A phenylalanine on a short helix is the landmark of this site on a peptidyl-prolyl cis-trans isomerase from Rhodotorula. Beside it lies a stretch of sheet bearing hydrophobic side chains and an arginine. The binder is a helical miniprotein of 66 residues. All structures and binding effects described here are computed, and none has been measured.

Target sequence: MSRPICFFDVSIGQTPAGRIKMELFSDVVPKTAENFRQMCTGEHRENSLPIGYKNSIFHRVIPHFMIQGGDFINGDGTGSKSIYGPKFEDENFDLPHDSAGLLSMANSGPHTNGCQFFITCEPAPFLDKKHVVFGKVIGQDSMLVVRKIENIATGPNNRPKLQCVITECGEL

Starting binder: MVKEVYKEVSDFFEQEPSKEEVLKLLESIYKRYASKEDFTEETDKKLKKLLKYLKAMYDFLEESRQ

The landmark is the target's F126, and the binder meets the site with its first and third helices. Each design adds mutations to the running best, initially the starting binder, and is compared with it. Mutations always refer to the binder.

## E16R, A56L and E63V

The binder's E16 and E63 form salt bridges with the target's K130 and R60, respectively, while A56 rests against the target's I62. Together, E16R, A56L and E63V are predicted to be very damaging, and the starting binder stays.

No reliable binding mode emerges. Removing both acidic partners and enlarging a small contact residue could each hurt, but their effects cannot be separated.

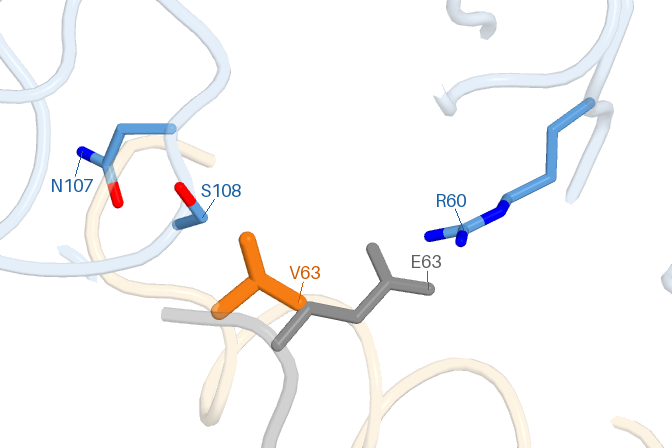
E63V laid onto the earlier design's pose near target R60, N107 and S108, with the old side chain gray, the new one orange and the target's residues blue. These views use one predicted model apiece and draw its polar contacts as dashes; the text counts only contacts that most of the models share.

## M57Y and Q66H

M57Y replaces a methionine that touches the target's F65 and F126, and Q66H alters a tail residue that grazes the target's S108, G109 and P110. The design ranks far worse and is dropped.

Its placement on the target is uncertain. A rigid tyrosine may fit poorly where flexible methionine meets two rings, though Q66H could contribute.

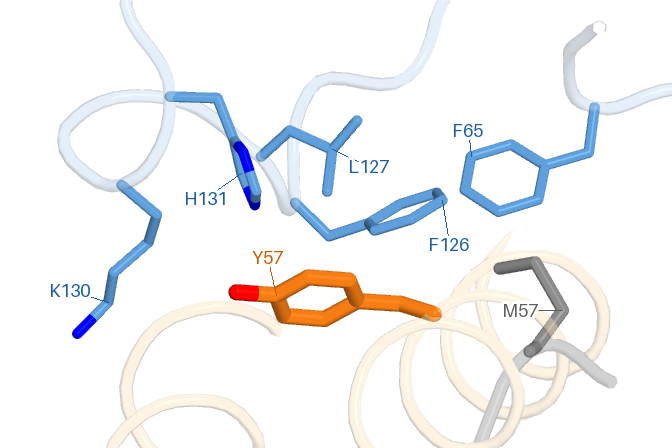
M57Y with target F65, F126, L127, K130 and H131.

## F60Q and Q66I

The binder's F60 sits in a pocket lined by the target's F65, M66, F118, L127 and H131. F60Q comes with Q66I, at the lightly touching tail. The calculation strongly disfavors the pair, so neither is kept.

There is no dependable pose to inspect. Putting a polar amide into a largely greasy pocket is the likelier problem.

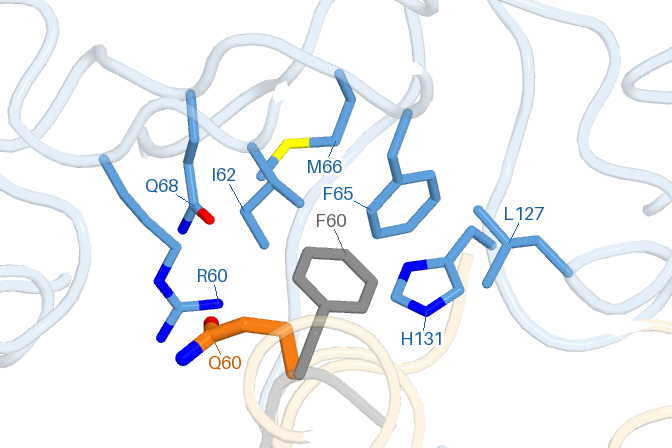
F60Q laid onto the earlier design's pose near target F65, M66, L127 and H131.

## E14M

On the binder's first helix, E14 lies against the target's P125 and F126. E14M is predicted to be advantageous and becomes the running best.

Methionine touches the same residues. A proline and a phenylalanine offer nothing to a carboxylate, so an uncharged, greasy chain probably suits this surface better.

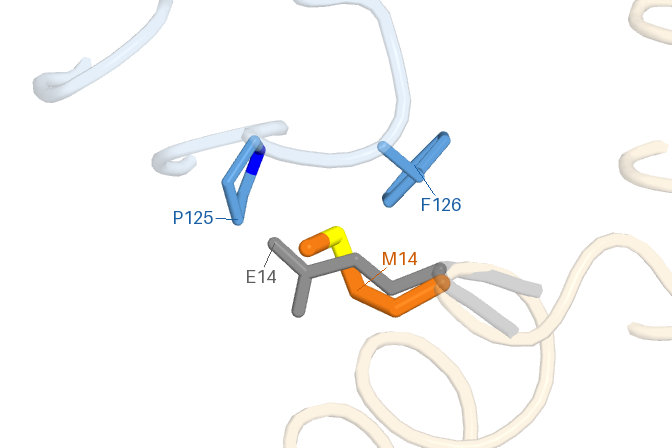
E14M with target P125 and F126.

## Q66R

Q66R changes only the binder's last residue, which brushes the target's loop from S108 to P110. It is predicted to be harmless but no improvement, and the running best keeps glutamine.

Arginine's contact with that loop is just as faint, suggesting that the position contributes little.

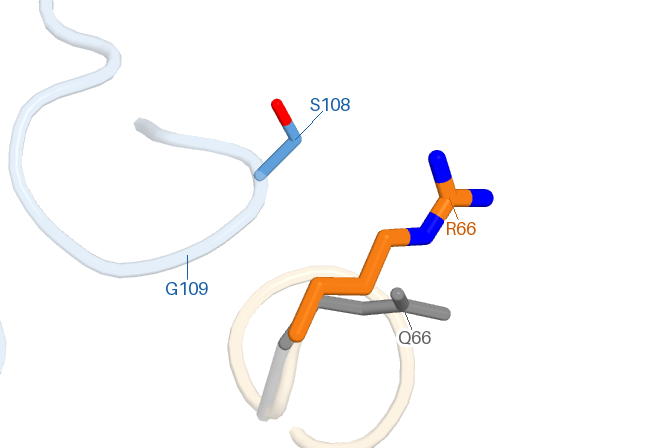
Q66R with target S108 and G109.

## K3H and M57Y

The binder's K3 has no lasting contact with the target, whereas M57 touches the target's F65 and F126. With K3H and M57Y, the design is predicted to bind much more weakly and is set aside.

The complex has no well-defined arrangement. M57Y has now accompanied a large loss with two different peripheral mutations, which points toward the tyrosine without isolating it.

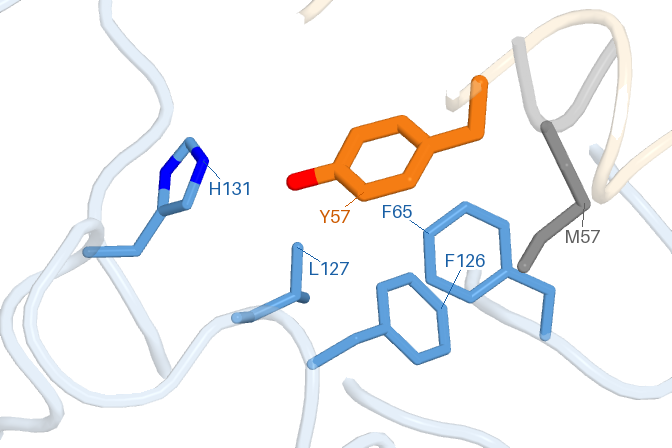
M57Y with target F65, F126, L127 and H131.

## D11E and F13Y

D11E lengthens a side chain with no regular target contact, and F13Y adds a hydroxyl to a ring lying against the target's F126. This design ranks far better, and both mutations enter the running best.

Y13 still meets F126, and E11 still has no steady partner. The changes appear elsewhere. The binder's Y6 gains contact with the target's E122 and a hydrogen bond to the backbone of target P123. The binder's Y53 trades target I62 for P63, and its K52 loses hydrogen bonds to target T154. The binder may have settled differently, but the contacts do not reveal which mutation is responsible.

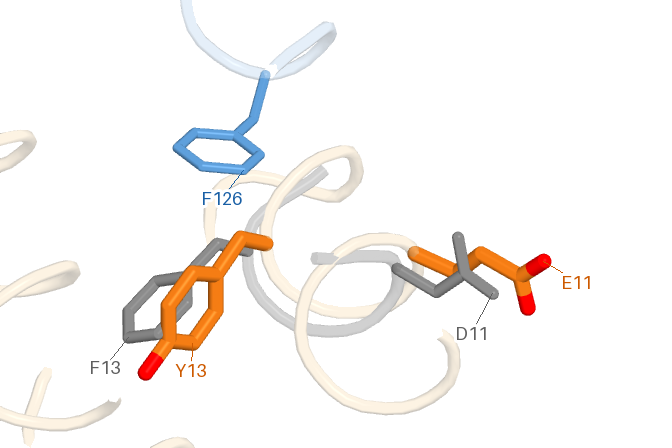
F13Y and D11E with target F126.

## Y6F, A56T and F60L

Y6F removes the hydroxyl from a residue that touches the target's H64 and E122 and hydrogen-bonds to its P123 backbone. A56T adds bulk beside target I62, and F60L shrinks the pocket residue. The combination is predicted to be very harmful and goes no further.

The binder cannot be placed with confidence. Leucine may underfill the pocket, although either other mutation could share the blame.

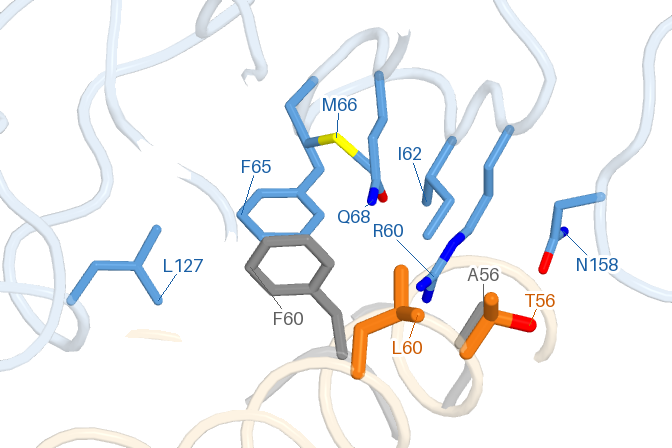
F60L and A56T laid onto the earlier design's pose near target I62, F65, M66 and L127.

## Y13F, F60V and S64T

The binder's Y13 leans on target F126, its F60 fills the pocket, and its S64 touches target H131. Y13F, F60V and S64T together rank worse, leaving the running best unchanged.

F13 and T64 keep their partners, but V60 reaches only the target's F65, losing M66, F118, L127 and H131. The emptier pocket is the most visible explanation, though reversing F13Y may also count.

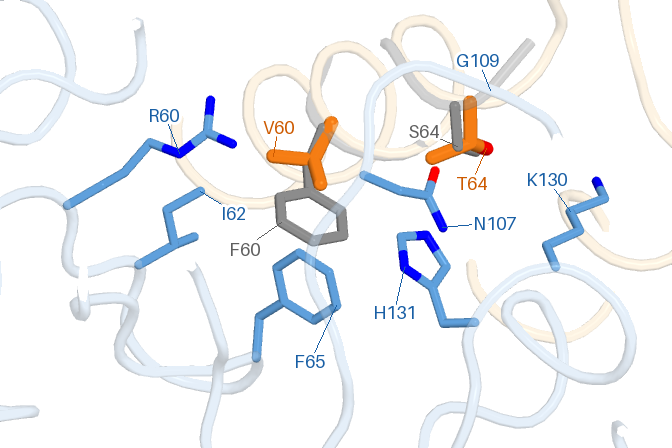
F60V and S64T with target R60, I62, F65, K130 and H131.

## M57K and E63L

M57K puts a charge on the residue touching the target's F65 and F126, while E63L replaces the salt-bridge partner of target R60. The pair is heavily disfavored by the calculation and is discarded.

No convincing pose is found. Both swaps look chemically mismatched, with a charge facing a nonpolar patch and a nonpolar group facing an arginine, so either could be the cause.

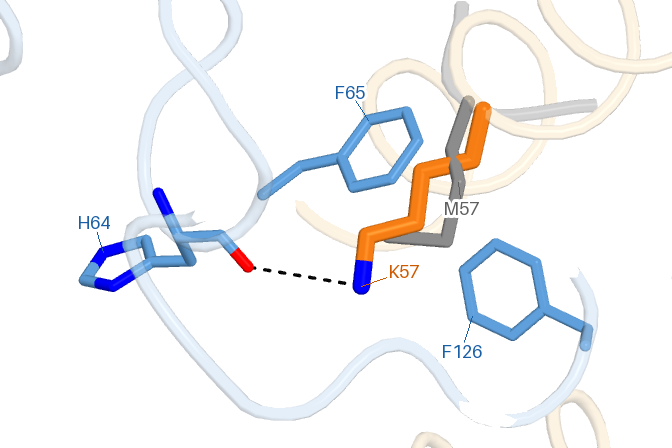
M57K with target H64, F65 and F126.

## Y13L

Y13L exchanges the aromatic ring lying against the target's F126 for a branched aliphatic chain. The design is predicted to bind more tightly and takes over as the running best.

Leucine keeps the contact with F126, so this position needs no ring. Its shape may fit better, but the unchanged partner leaves the reason open.

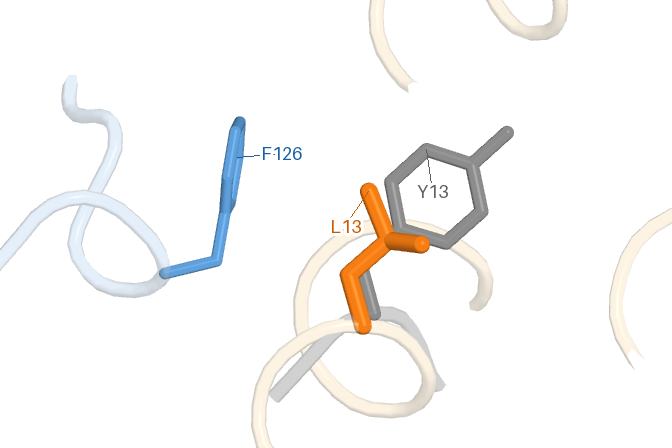
Y13L with target F126.

## Y6R, L13F and A56T

In the running best, Y6 touches target E122 and hydrogen-bonds to the backbone of target P123. L13 meets target F126, and A56 meets target I62. The calculation disfavors Y6R, L13F and A56T together, and none is retained.

R6 lies along the target's H64 and E122 and hydrogen-bonds to the backbones of H64 and P123, while F13 and T56 keep their partners. These contacts do not explain the loss. Giving up leucine at 13 or crowding position 56 may outweigh the added hydrogen bonding.

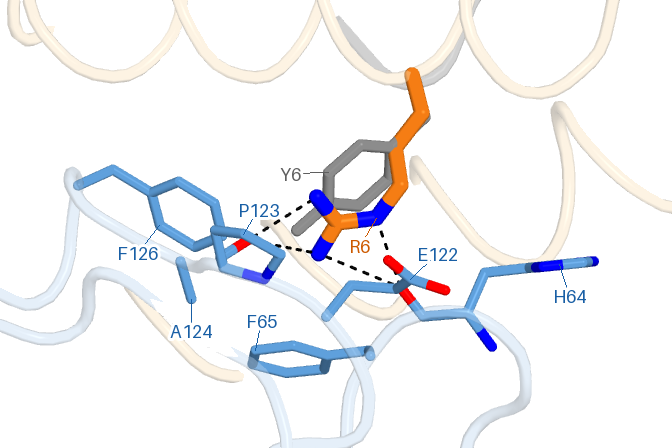
Y6R with target H64, E122 and P123.

## V2L, A56L and F60V

V2L and A56L enlarge residues touching the target's H64 and I62, respectively, and F60V shortens the side chain in the pocket. The design ranks far worse, so the running best stands.

Its binding geometry is unresolved. Extra bulk at neighboring sites does not appear to make up for the missing ring, and may itself hold the binder away.

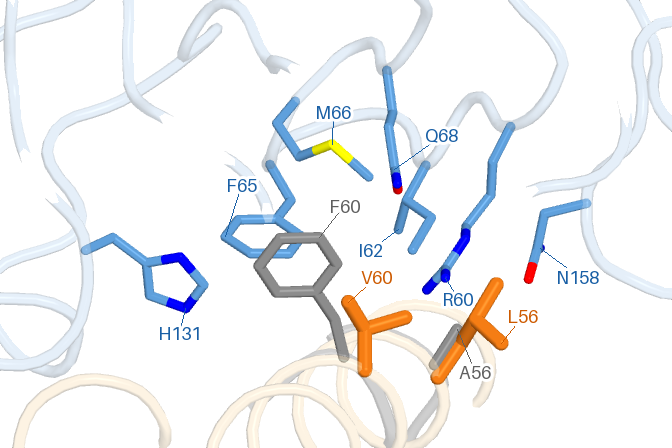
F60V and A56L laid onto the earlier design's pose near target I62, F65, M66 and H131.

## Y6V, S10K and R65N

Y6V removes the ring that touches target E122 and hydrogen-bonds to the backbone of target P123. S10K lengthens a residue beside target F126, and R65N shortens one that only skims target K130. The trio is predicted to be helpful and becomes the running best.

V6 now touches the target's H64. K10 stays against F126, forms a salt bridge with E122 and hydrogen-bonds to the backbones of H64 and P123, apparently taking over the tyrosine's role. The binder's N65 hydrogen-bonds to K130, and losing a positive charge near that lysine may also help. No single mutation can be credited.

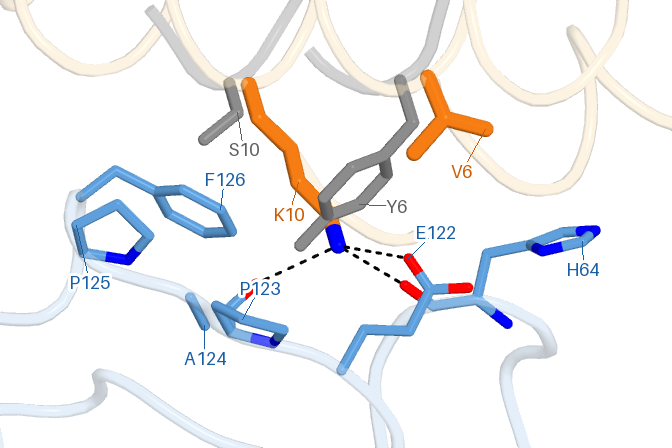
S10K and Y6V with target H64, E122, P123 and F126.

## K10V

K10V replaces the lysine that touches target F126 and makes those polar contacts with H64, E122 and P123. It is predicted to be tolerated, ranking about the same, and lysine stays.

Valine loses the salt bridge and hydrogen bonds and nestles against the target's P125 and F126. The polar network therefore seems dispensable, perhaps because nonpolar contact compensates.

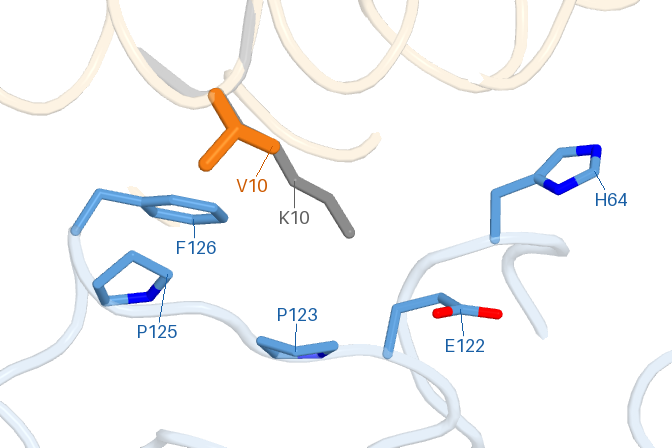
K10V with target H64, E122, P123, P125 and F126.

## M14K

M14K places a positive charge on the residue covering the target's P125 and F126. The ranking hardly moves, and the running best keeps methionine.

Lysine touches the same residues, probably through its hydrocarbon stem. The earlier gain from E14M may thus reflect losing the negative charge or gaining a longer nonpolar stretch, more than anything unique to methionine.

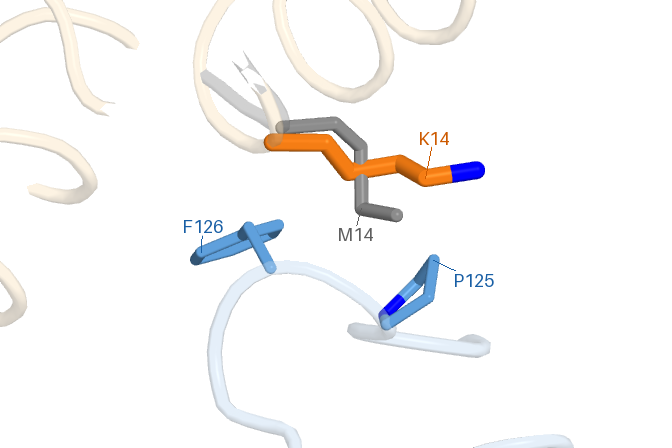
M14K with target P125 and F126.

## F60Y

F60Y adds just a hydroxyl to the ring enclosed by the target's F65, M66, F118, L127 and H131. This is predicted to be severely damaging, and phenylalanine is retained.

No trustworthy pose remains, and here the loss belongs to one mutation. The pocket probably lacks either room or a hydrogen-bond partner for the hydroxyl.

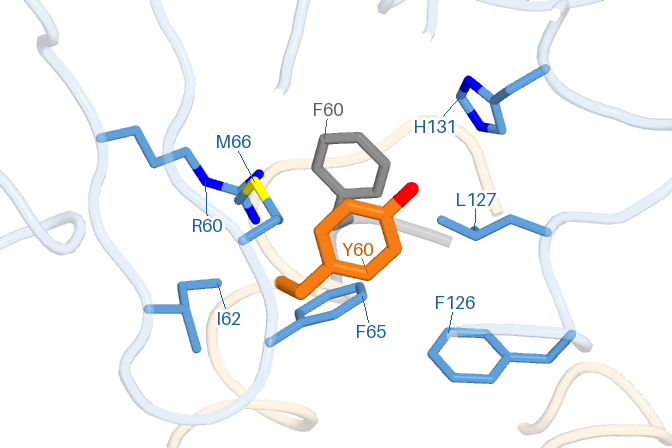
F60Y with target F65, M66, L127 and H131.

## What this target wants

The best design overall is the one that introduces Y6V, S10K and R65N, and it also carries D11E, F13L and E14M relative to the start. It ranks far better than the starting binder, with a confidently predicted interface.

Final binder: MVKEVVKEVKEFLMQEPSKEEVLKLLESIYKRYASKEDFTEETDKKLKKLLKYLKAMYDFLEESNQ

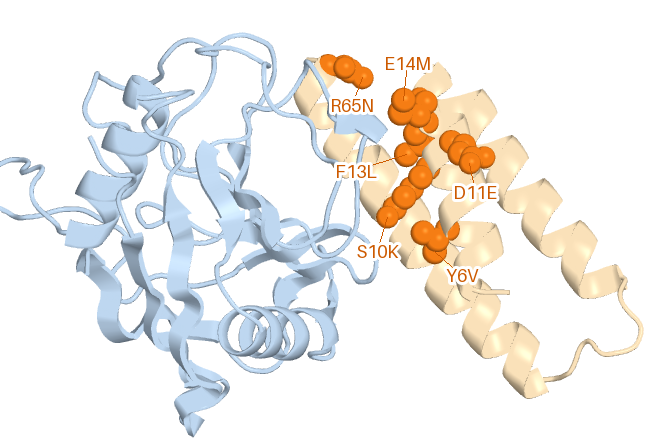
The final complex, with the target pale blue, the binder pale orange and side chains that differ from the start as orange spheres.

The predictions favor phenylalanine at binder position 60, in the pocket formed by the target's F65, M66, F118, L127 and H131. Tyrosine alone ranks far worse, and every design with a smaller residue there also loses, though always alongside other mutations.

Around the target's F126, they favor nonpolar contact from binder positions 10, 13, 14, 57 and 61. Leucine is preferred to tyrosine at 13, methionine or lysine to glutamate at 14, and lysine and valine do about equally well at 10. The binder's L61 is never varied.

The cautious choice is to keep the binder's M57, a small A56 against target I62, and E63 paired with target R60. Designs that alter them all rank lower, although none isolates these positions. At the rim, the best design has V6 against target H64, Y53 against target P63, and hydrogen bonds from S64 and N65 to target H131 and K130. Extra polar contacts are no guarantee of a predicted gain, and the calculation gives most reason to avoid disturbing the pocket ring and its neighbors on the third helix.